The surface this binder covers on its target, an archaeal PadR-family transcription regulator, mixes greasy side chains with charged ones. One part is a tryptophan-bearing loop with leucines and small polar residues nearby. Another is a helix lined with phenylalanines and arginines, which runs into a glutamate-rich loop.

Here is the target: MAGLWKFVSIDGKEIRLLTLFILHSLNEKPRSGYDLLKSMSERTGGGWTPSKGTIYPLLKQLEQEGLIQVSSIGKRSKTIYEITPQGKKLLYNIRKVRKESRKKFCKFRDLFLEMFGEEKTMFNELTFKIERITEEIPVEKEEQAVKVLKKCISNLKNLE

And the starting design, a three-helix minibinder of 68 residues: DDDEQLRRFLVRRQSRRFERALRRYSEAKRAGSPRAYGYIKSALNALEPILFLDPEVGLRAFRELAAQ

Computed backbone of the complex, before any changes:
């Protein structure tokens, strides 16, 4: 059963978690079905990987829907897939919905902590303030924000 | 089937993060540590994806947190 919030495509259909993994992985770089299986296994520490009987039909379905396409034929005649602009649009819309859902939960969390939580410290308030600020940084300024965060992380690691 | 297995794997991973944060909260609370607030907030942050992926597990985790 899906959680409290559902992933919905442009046409209102529920999107499988495996589809999201595939689109996310192909958004990083073109990959074969074998590379996707290997990546899934590695990222889960061997705890989960889909069967070939699941992933290869799903790849063909996503291609037929125009969300991915063949990029090239690699070694041993394996098909290399890449995400299409339509697939990127779907992935980004899902990420936007997920981000908005998370923001709603964070408002609930903050109210819950205000009403029923422990006293805040300056240390804790600053860490959460950083989270809120970084969520509102425009995309065109993300590189600058990364530099600031890397410096902050470096200074904090000196205190470990 | 494979999609369900992935969902369960993700829930288990987030549940372990939740459990660790909740243990740290309980320890900090007993010690009177000023870090208790951060740990309970971290437990709540880990709870969100659990509720999203599996409401039954997420509600059980929330009840465990509320019993602290």
């Amino acid at each position: 059963m899906a959680g409290l919030w559902k992933f919905v495509s442009i046409d209102g259909k529920e999107i499988r978690l495996l589809t999201l993994f595939i689109l996310h992985s192909l958004n990083e770089k073109p990959r074969s079905g074998y590379d996707l299986l290997k990546s899934m296994s590695e990222r889960t520490g061997g705890g989960w990987t889909p069967s070939k009987g699941t992933i290869y039909p799903l790849l063909k379905q996503l291609e037929q829907e125009g969300l991915i396409q063949v990029s090239s034929i690699g070694k041993r005649s394996k098909t290399i897939y890449e995400i299409t602009p339509q697939g990127k649009k779907l992935l980004y819309n899902i990420r936007k919905v997920r981000k908005e859902s998370r923001k709603k939960f964070c408002k609930f969390r903050d109210l819950f902590l205000e009403m029923f939580g422990e006293e805040k410290t300056m240390f804790n308030e600053l860490t959460f303030k950083i989270e809120r600020i970084t969520e509102e940084i425009p995309v065109e300024k993300e590189e600058q924000a990364v530099k600031v965060l890397k410096k902050c992380i470096s200074n904090l690691k000196n205190l470990e | 089937d494979d999609d369900e297995q992935l969902r369960r794997f993700l829930v288990r991973r987030q549940s372990r993060r939740f459990e660790r944060a909740l243990r740290r909260y309980s320890e900090a609370k007993r010690a009177g540590s000023p870090r208790a607030y951060g740990y309970i907030k971290s437990a709540l942050n880990a709870l969100e994806p659990i509720l999203f992926l599996d409401p039954e597990v997420g509600l059980r985790a929330f009840r465990e947190l509320a019993a602290q």

The binder's first helix lies against the target's Leu17 and Trp48, while its second and third helices meet the target helix carrying Arg109 and Phe112. Every structure here is predicted, and every verdict on binding is computed from those structures rather than measured.

Round 1 pairs L51V, in the binder's second helix, with P55L, in its third. Leu51 grazes the target's Leu4 and Phe105, and Pro55 rests on Leu4. Introduced into the starting design, the mutations produce no net change in predicted binding. Both new side chains only brush the target's N-terminus, suggesting that this edge tolerates some variation. Neither is carried forward.

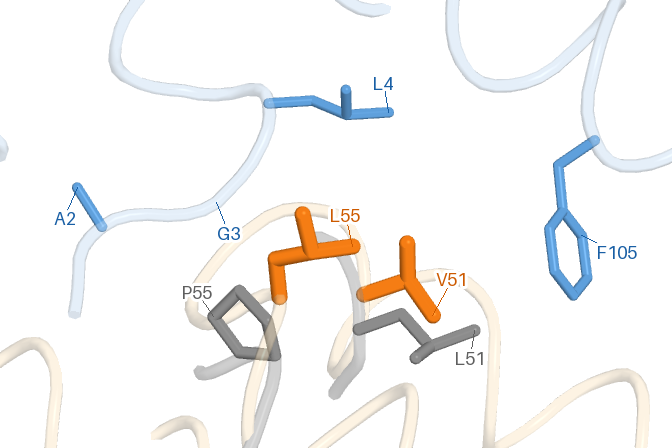
L51V and P55L near the target's Gly3, Leu4 and Phe105, with old side chains in gray, new ones in orange and target residues in blue. In every panel, a dashed line is a polar contact in that particular model; a bond that most other predictions lack is treated as absent in the text.

Round 2 brings D2Y and F52M. The binder's Asp2 starts the first helix and hydrogen-bonds to the target's Ser51 and Thr54, while Phe52, in the second helix, sits against the target's Trp5, Phe7 and Arg98. Introducing the pair lowers predicted affinity, and it is dropped. No reliable bound arrangement emerges, so the cause could be lost hydrogen bonds, lost aromatic packing or both.

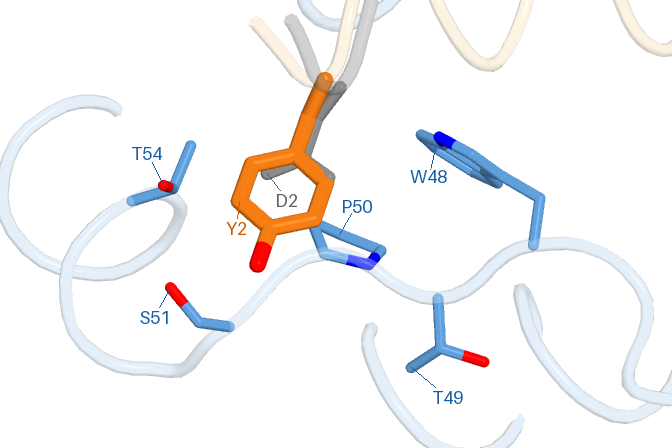
D2Y beside the target's Trp48, Pro50, Ser51 and Thr54.

In round 3, D3E and Q5G are examined, both in the first helix. Asp3 touches the target's Arg16 and hydrogen-bonds to the backbone of Leu17 and Leu18, while Gln5 hardly reaches the target's Trp48. Predicted binding is enhanced. Glu3 keeps those hydrogen bonds and adds a salt bridge to Arg16. Its longer reach is the likely explanation, though Gly5, still only skimming Trp48, may contribute. Both mutations enter the best design so far.

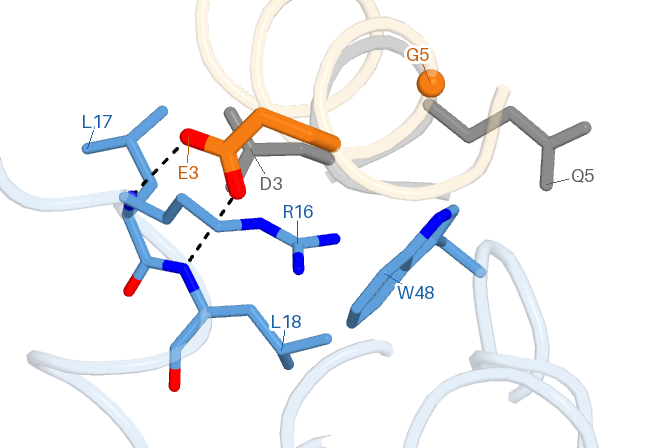
D3E and Q5G with the target's Arg16, Leu17, Leu18 and Trp48.

Round 4 tries Q14E and N45T. Gln14, in the first helix, has no lasting contact with the target, and Asn45, in the second, hydrogen-bonds to the target's Arg109. For this pair, modelled binding is steady. Glu14 also stays off the interface and Thr45 preserves the bond, so either small polar side chain seems to serve at 45. The best design so far is unchanged.

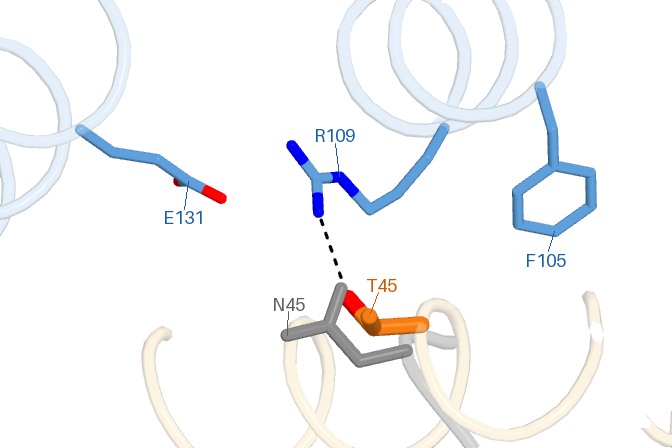
N45T near the target's Phe105, Arg109 and Glu131.

Round 5 makes L6I and K41I. The binder's Leu6 lies against the target's Leu17 and Trp48. Lys41, in the second helix, runs along the target's Arg109 and Leu113 and forms a salt bridge with Glu131. Together the mutations produce a loss in predicted binding and are discarded. Ile6 keeps the same partners, while Ile41 touches the target's Leu113 and Phe128 but cannot pair with Glu131. The missing charge may matter, as may the binder's Leu44 losing contact with the target's Phe112.

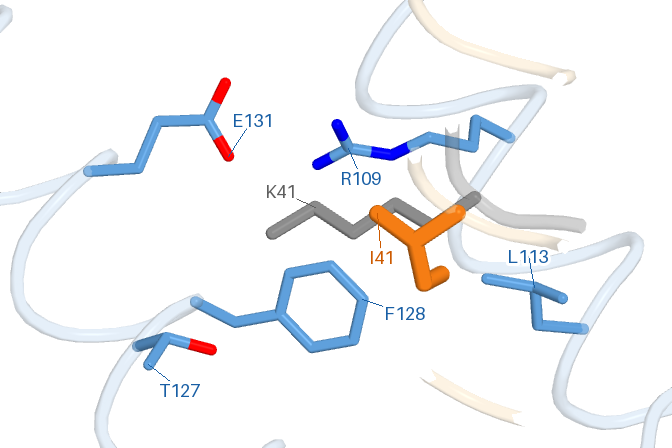
K41I among the target's Arg109, Leu113, Phe128 and Glu131.

Round 6 combines F9N with A36R. Phe9, in the first helix, nestles against the target's Thr44, Gly47 and Trp48, and Ala36, in the second, touches the target's Glu118. Introducing them sharply lowers expected affinity, so neither stays. The complex is too uncertain to read, but asparagine probably cannot replace a broad ring, and arginine may crowd a spot that fits alanine.

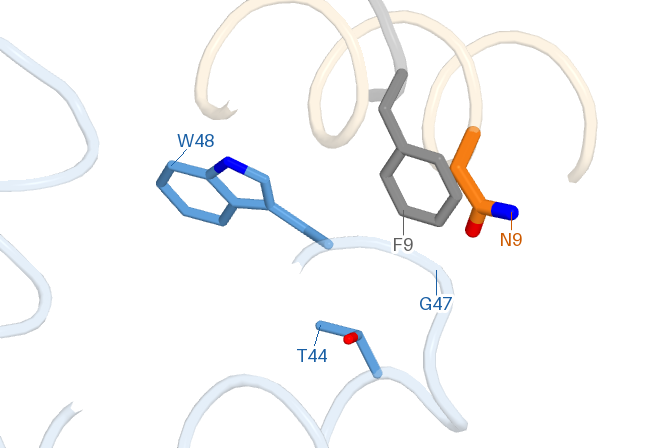
F9N beside the target's Thr44, Gly47 and Trp48.

Round 7 examines E3R and L65Q. The binder's Glu3 pairs with the target's Arg16, and Leu65, in the third helix, leans on the target's Phe112. Computed binding is diminished, and the pair is set aside. Arg3 hydrogen-bonds to the target's Gln61, but it puts a positive charge beside Arg16 and gives up the backbone bonds to Leu17 and Leu18. The binder shifts, with Gln65 now against the target's Phe116. Charge repulsion is a plausible cause, alongside the loss of a greasy contact.

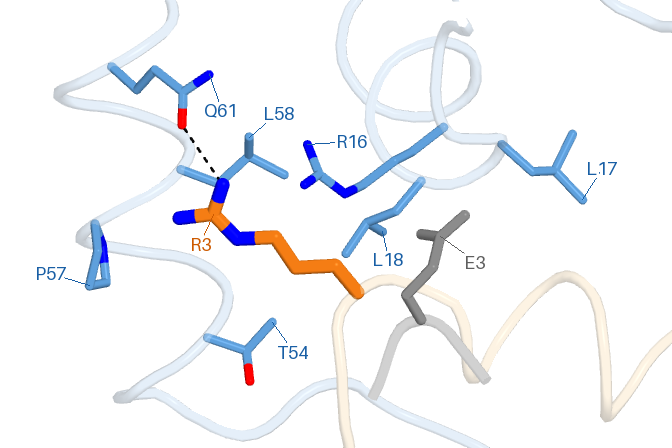
E3R with the target's Arg16, Leu17, Leu58 and Gln61.

Round 8 joins F9S to E48Y. Phe9 covers the target's Trp48 loop, while Glu48, in the second helix, forms a salt bridge with the target's Arg98 and touches Arg102 and Phe105. For these mutations, predicted binding is far lower, and both are dropped. There is no dependable model of the contacts, though removing both a ring and an acid that faces arginines could explain the fall.

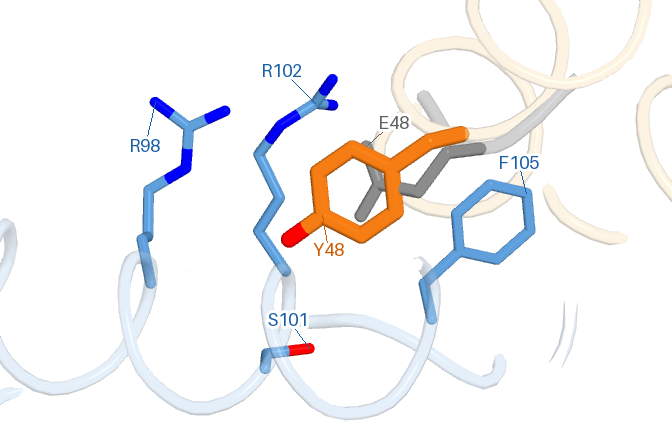
E48Y near the target's Arg98, Arg102 and Phe105.

Round 9 makes F9R and Y25G in the first helix. The former replaces the ring against the target's Trp48, and the latter removes a tyrosine that hydrogen-bonds to the target's Glu118. Placed in the best design so far, they produce a large loss in predicted binding and are not kept. The binder's placement is again uncertain. Every Phe9 replacement has fared badly, which hints that the ring matters, but each came with a second mutation, and glycine could also loosen the helix.

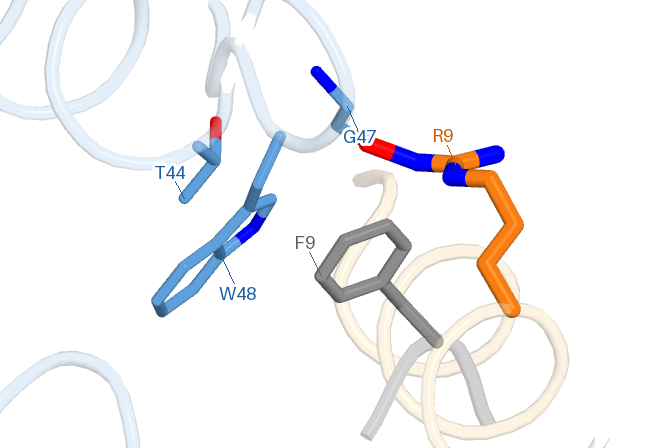
F9R beside the target's Thr44, Gly47 and Trp48.

Round 10 tries E48D and F52H. The binder's Glu48 and Phe52 both meet the target's Arg98, one by charge and the other by packing. Introducing the pair lowers modelled affinity, so it is left behind. Asp48 forms salt bridges with both Arg98 and Arg102, while His52 still touches the target's Trp5 and Phe7 but loses Arg98. An added salt bridge apparently does not make up for a shorter acid and a smaller, more polar ring.

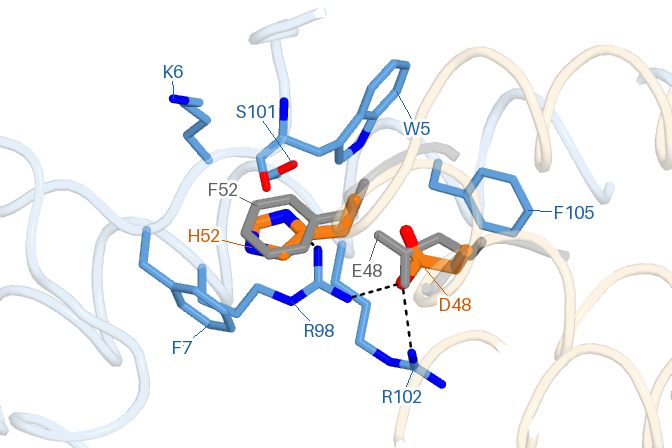
E48D and F52H with the target's Trp5, Phe7, Arg98 and Arg102.

In round 11, D2W and K41M are examined. Asp2 bonds to the target's Ser51 and Thr54, and Lys41 pairs with the target's Glu131. Predicted binding is diminished, and neither is retained. Trp2 lies on the target's Trp48 and bonds to Thr54, but no longer to Ser51. Met41, like Ile41 before it, reaches the target's Phe128 without the salt bridge. Both exchange polar interactions for packing, which seems a poor trade here.

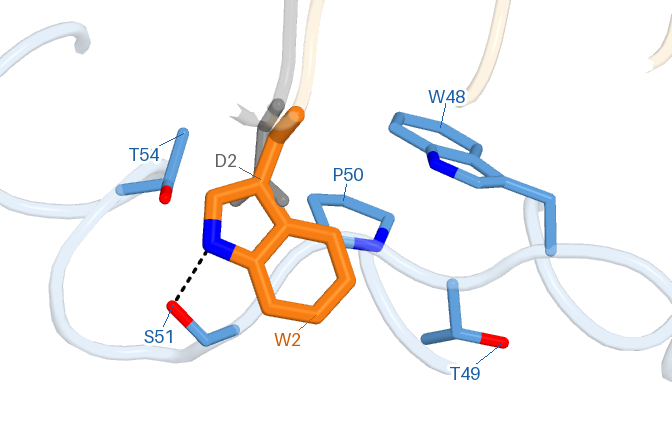
D2W near the target's Trp48, Ser51 and Thr54.

Round 12 changes two neighbours with D2I and E3L. Asp2 holds the target's Ser51 and Thr54, and Glu3 engages the target's Arg16 and the backbone just after it. For this pair, expected binding is far lower, and the acids stay. No trustworthy complex is predicted, but hydrocarbon side chains cannot accept hydrogen bonds, which is the likely problem.

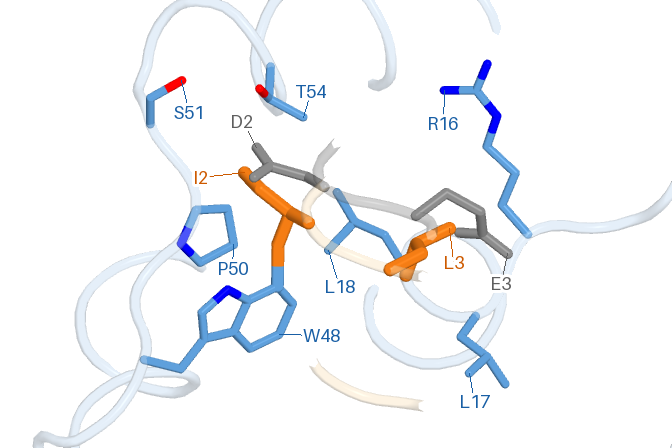
D2I and E3L with the target's Arg16, Leu17, Ser51 and Thr54.

Round 13 puts D2L and E3N in place of the same acids, facing the target's Ser51 and Arg16 respectively. They produce a large loss in computed binding and are also discarded. The contacts again cannot be read with confidence. Asparagine can hydrogen-bond, but a short, neutral amide at 3 appears insufficient when Asp2 is gone too.

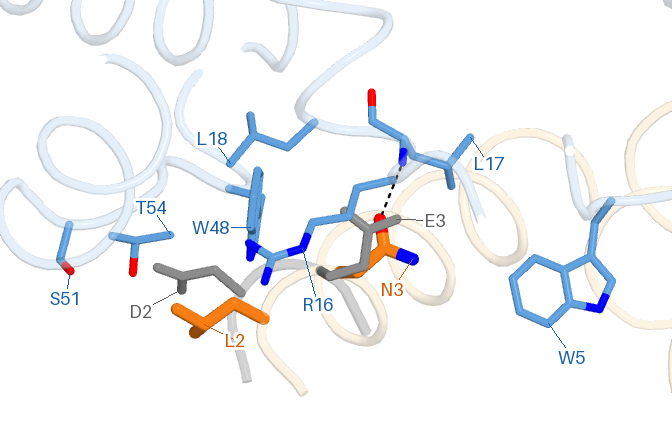
D2L and E3N near the target's Arg16, Leu18, Trp48 and Ser51.

Round 14 turns to L44I and F62Y. Leu44, in the second helix, fits among the target's Arg109, Phe112 and Leu113, and Phe62, in the third, meets the target's Phe108 and Phe112. Introducing the two lowers predicted affinity, and neither goes forward. Ile44 keeps its partners and adds the target's Phe105, but Tyr62 loses Phe112 and the binder's Leu51 comes off Phe105. This greasy patch may be sensitive to a moved branch or an added hydroxyl.

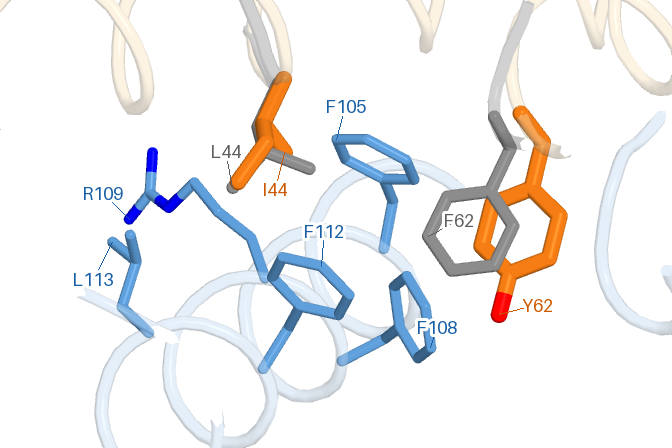
L44I and F62Y among the target's Phe105, Phe108, Phe112 and Leu113.

Round 15 examines D2Q and L6Q. Asp2 bonds to the target's Ser51 and Thr54, and Leu6 touches the target's Leu17 and Trp48. Modelled binding is greatly diminished, so the pair is dropped. With no reliable placement to inspect, a reasonable guess is that position 2 misses its acid and that a polar amide at 6 suits its greasy surroundings poorly.

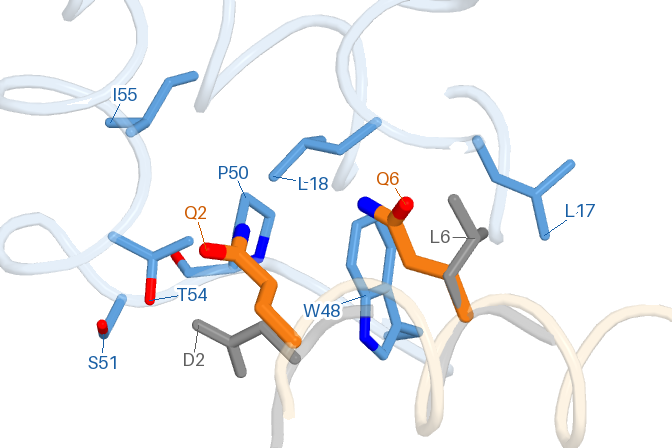
D2Q and L6Q, overlaid on the earlier design's pose, with the target's Leu17, Trp48, Ser51 and Thr54.

Round 16 pairs L6F with I40Q. Leu6 rests on the target's Leu17 and Trp48, while Ile40, in the second helix, only grazes the target's Leu113. For these mutations, predicted binding is far higher, and both are kept. Phe6 retains the leucine's partners and extends to the target's Leu18 and Met40. Gln40 settles against the target's Leu113 and Gly117 and hydrogen-bonds to the backbone of Phe116 and Glu118. A better-filled pocket and a new polar anchor could each contribute, apparently outweighing the loss of Asp2's backbone bond to the target's Trp48 and of Leu65's contact with the target's Phe112.

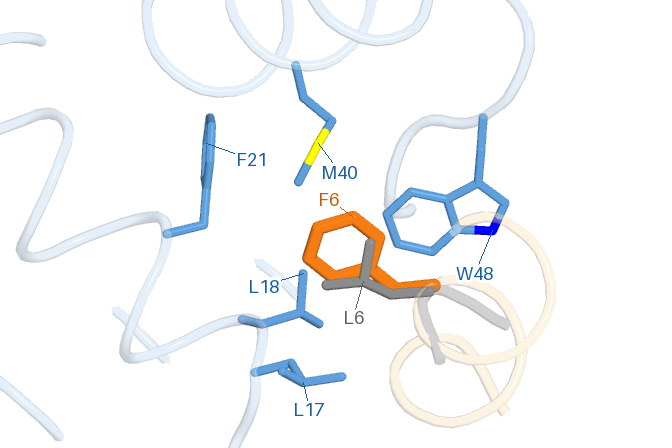
L6F among the target's Leu17, Leu18, Phe21, Met40 and Trp48.

That makes the round 16 design the best overall. It carries D3E, Q5G, L6F and I40Q, has a confidently modelled interface, and is predicted to bind far better than the start.

Its sequence is: DDEEGFRRFLVRRQSRRFERALRRYSEAKRAGSPRAYGYQKSALNALEPILFLDPEVGLRAFRELAAQ

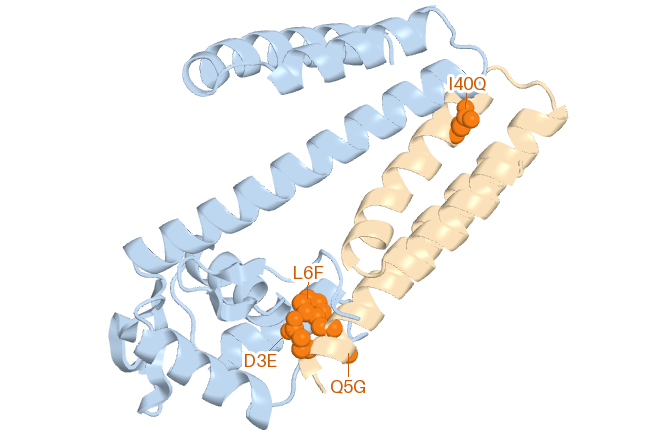
The final complex, with the target in pale blue, the binder in pale orange and side chains that differ from the start as orange spheres.

So what does this target want from a binder? On the first helix, the predictions favor acids followed by aromatic rings: Asp2 for the target's Ser51 and Thr54, Glu3 for the backbone next to the target's Arg16, and phenylalanines at 6 and 9 around the target's Trp48. Glu3's salt bridge is absent from the final model, so its backbone hydrogen bonds look like the steadier feature.

On the other helices, they favor a glutamine at 40 that reaches the target's loop backbone, Lys41 opposite the target's Glu131, and Glu48 opposite its Arg98. Leu44 and Phe62 supply nonpolar packing around the target's Phe112, as Phe52 does at its Trp5 and Phe7.

The predictions disfavor stripping or reversing those charges and making the greasy contacts more polar, and even conservative swaps can cost something. Since the mutations all came in pairs, these preferences for single positions remain inferences. Both predicted gains came in designs whose new side chains kept their existing partners and reached additional ones.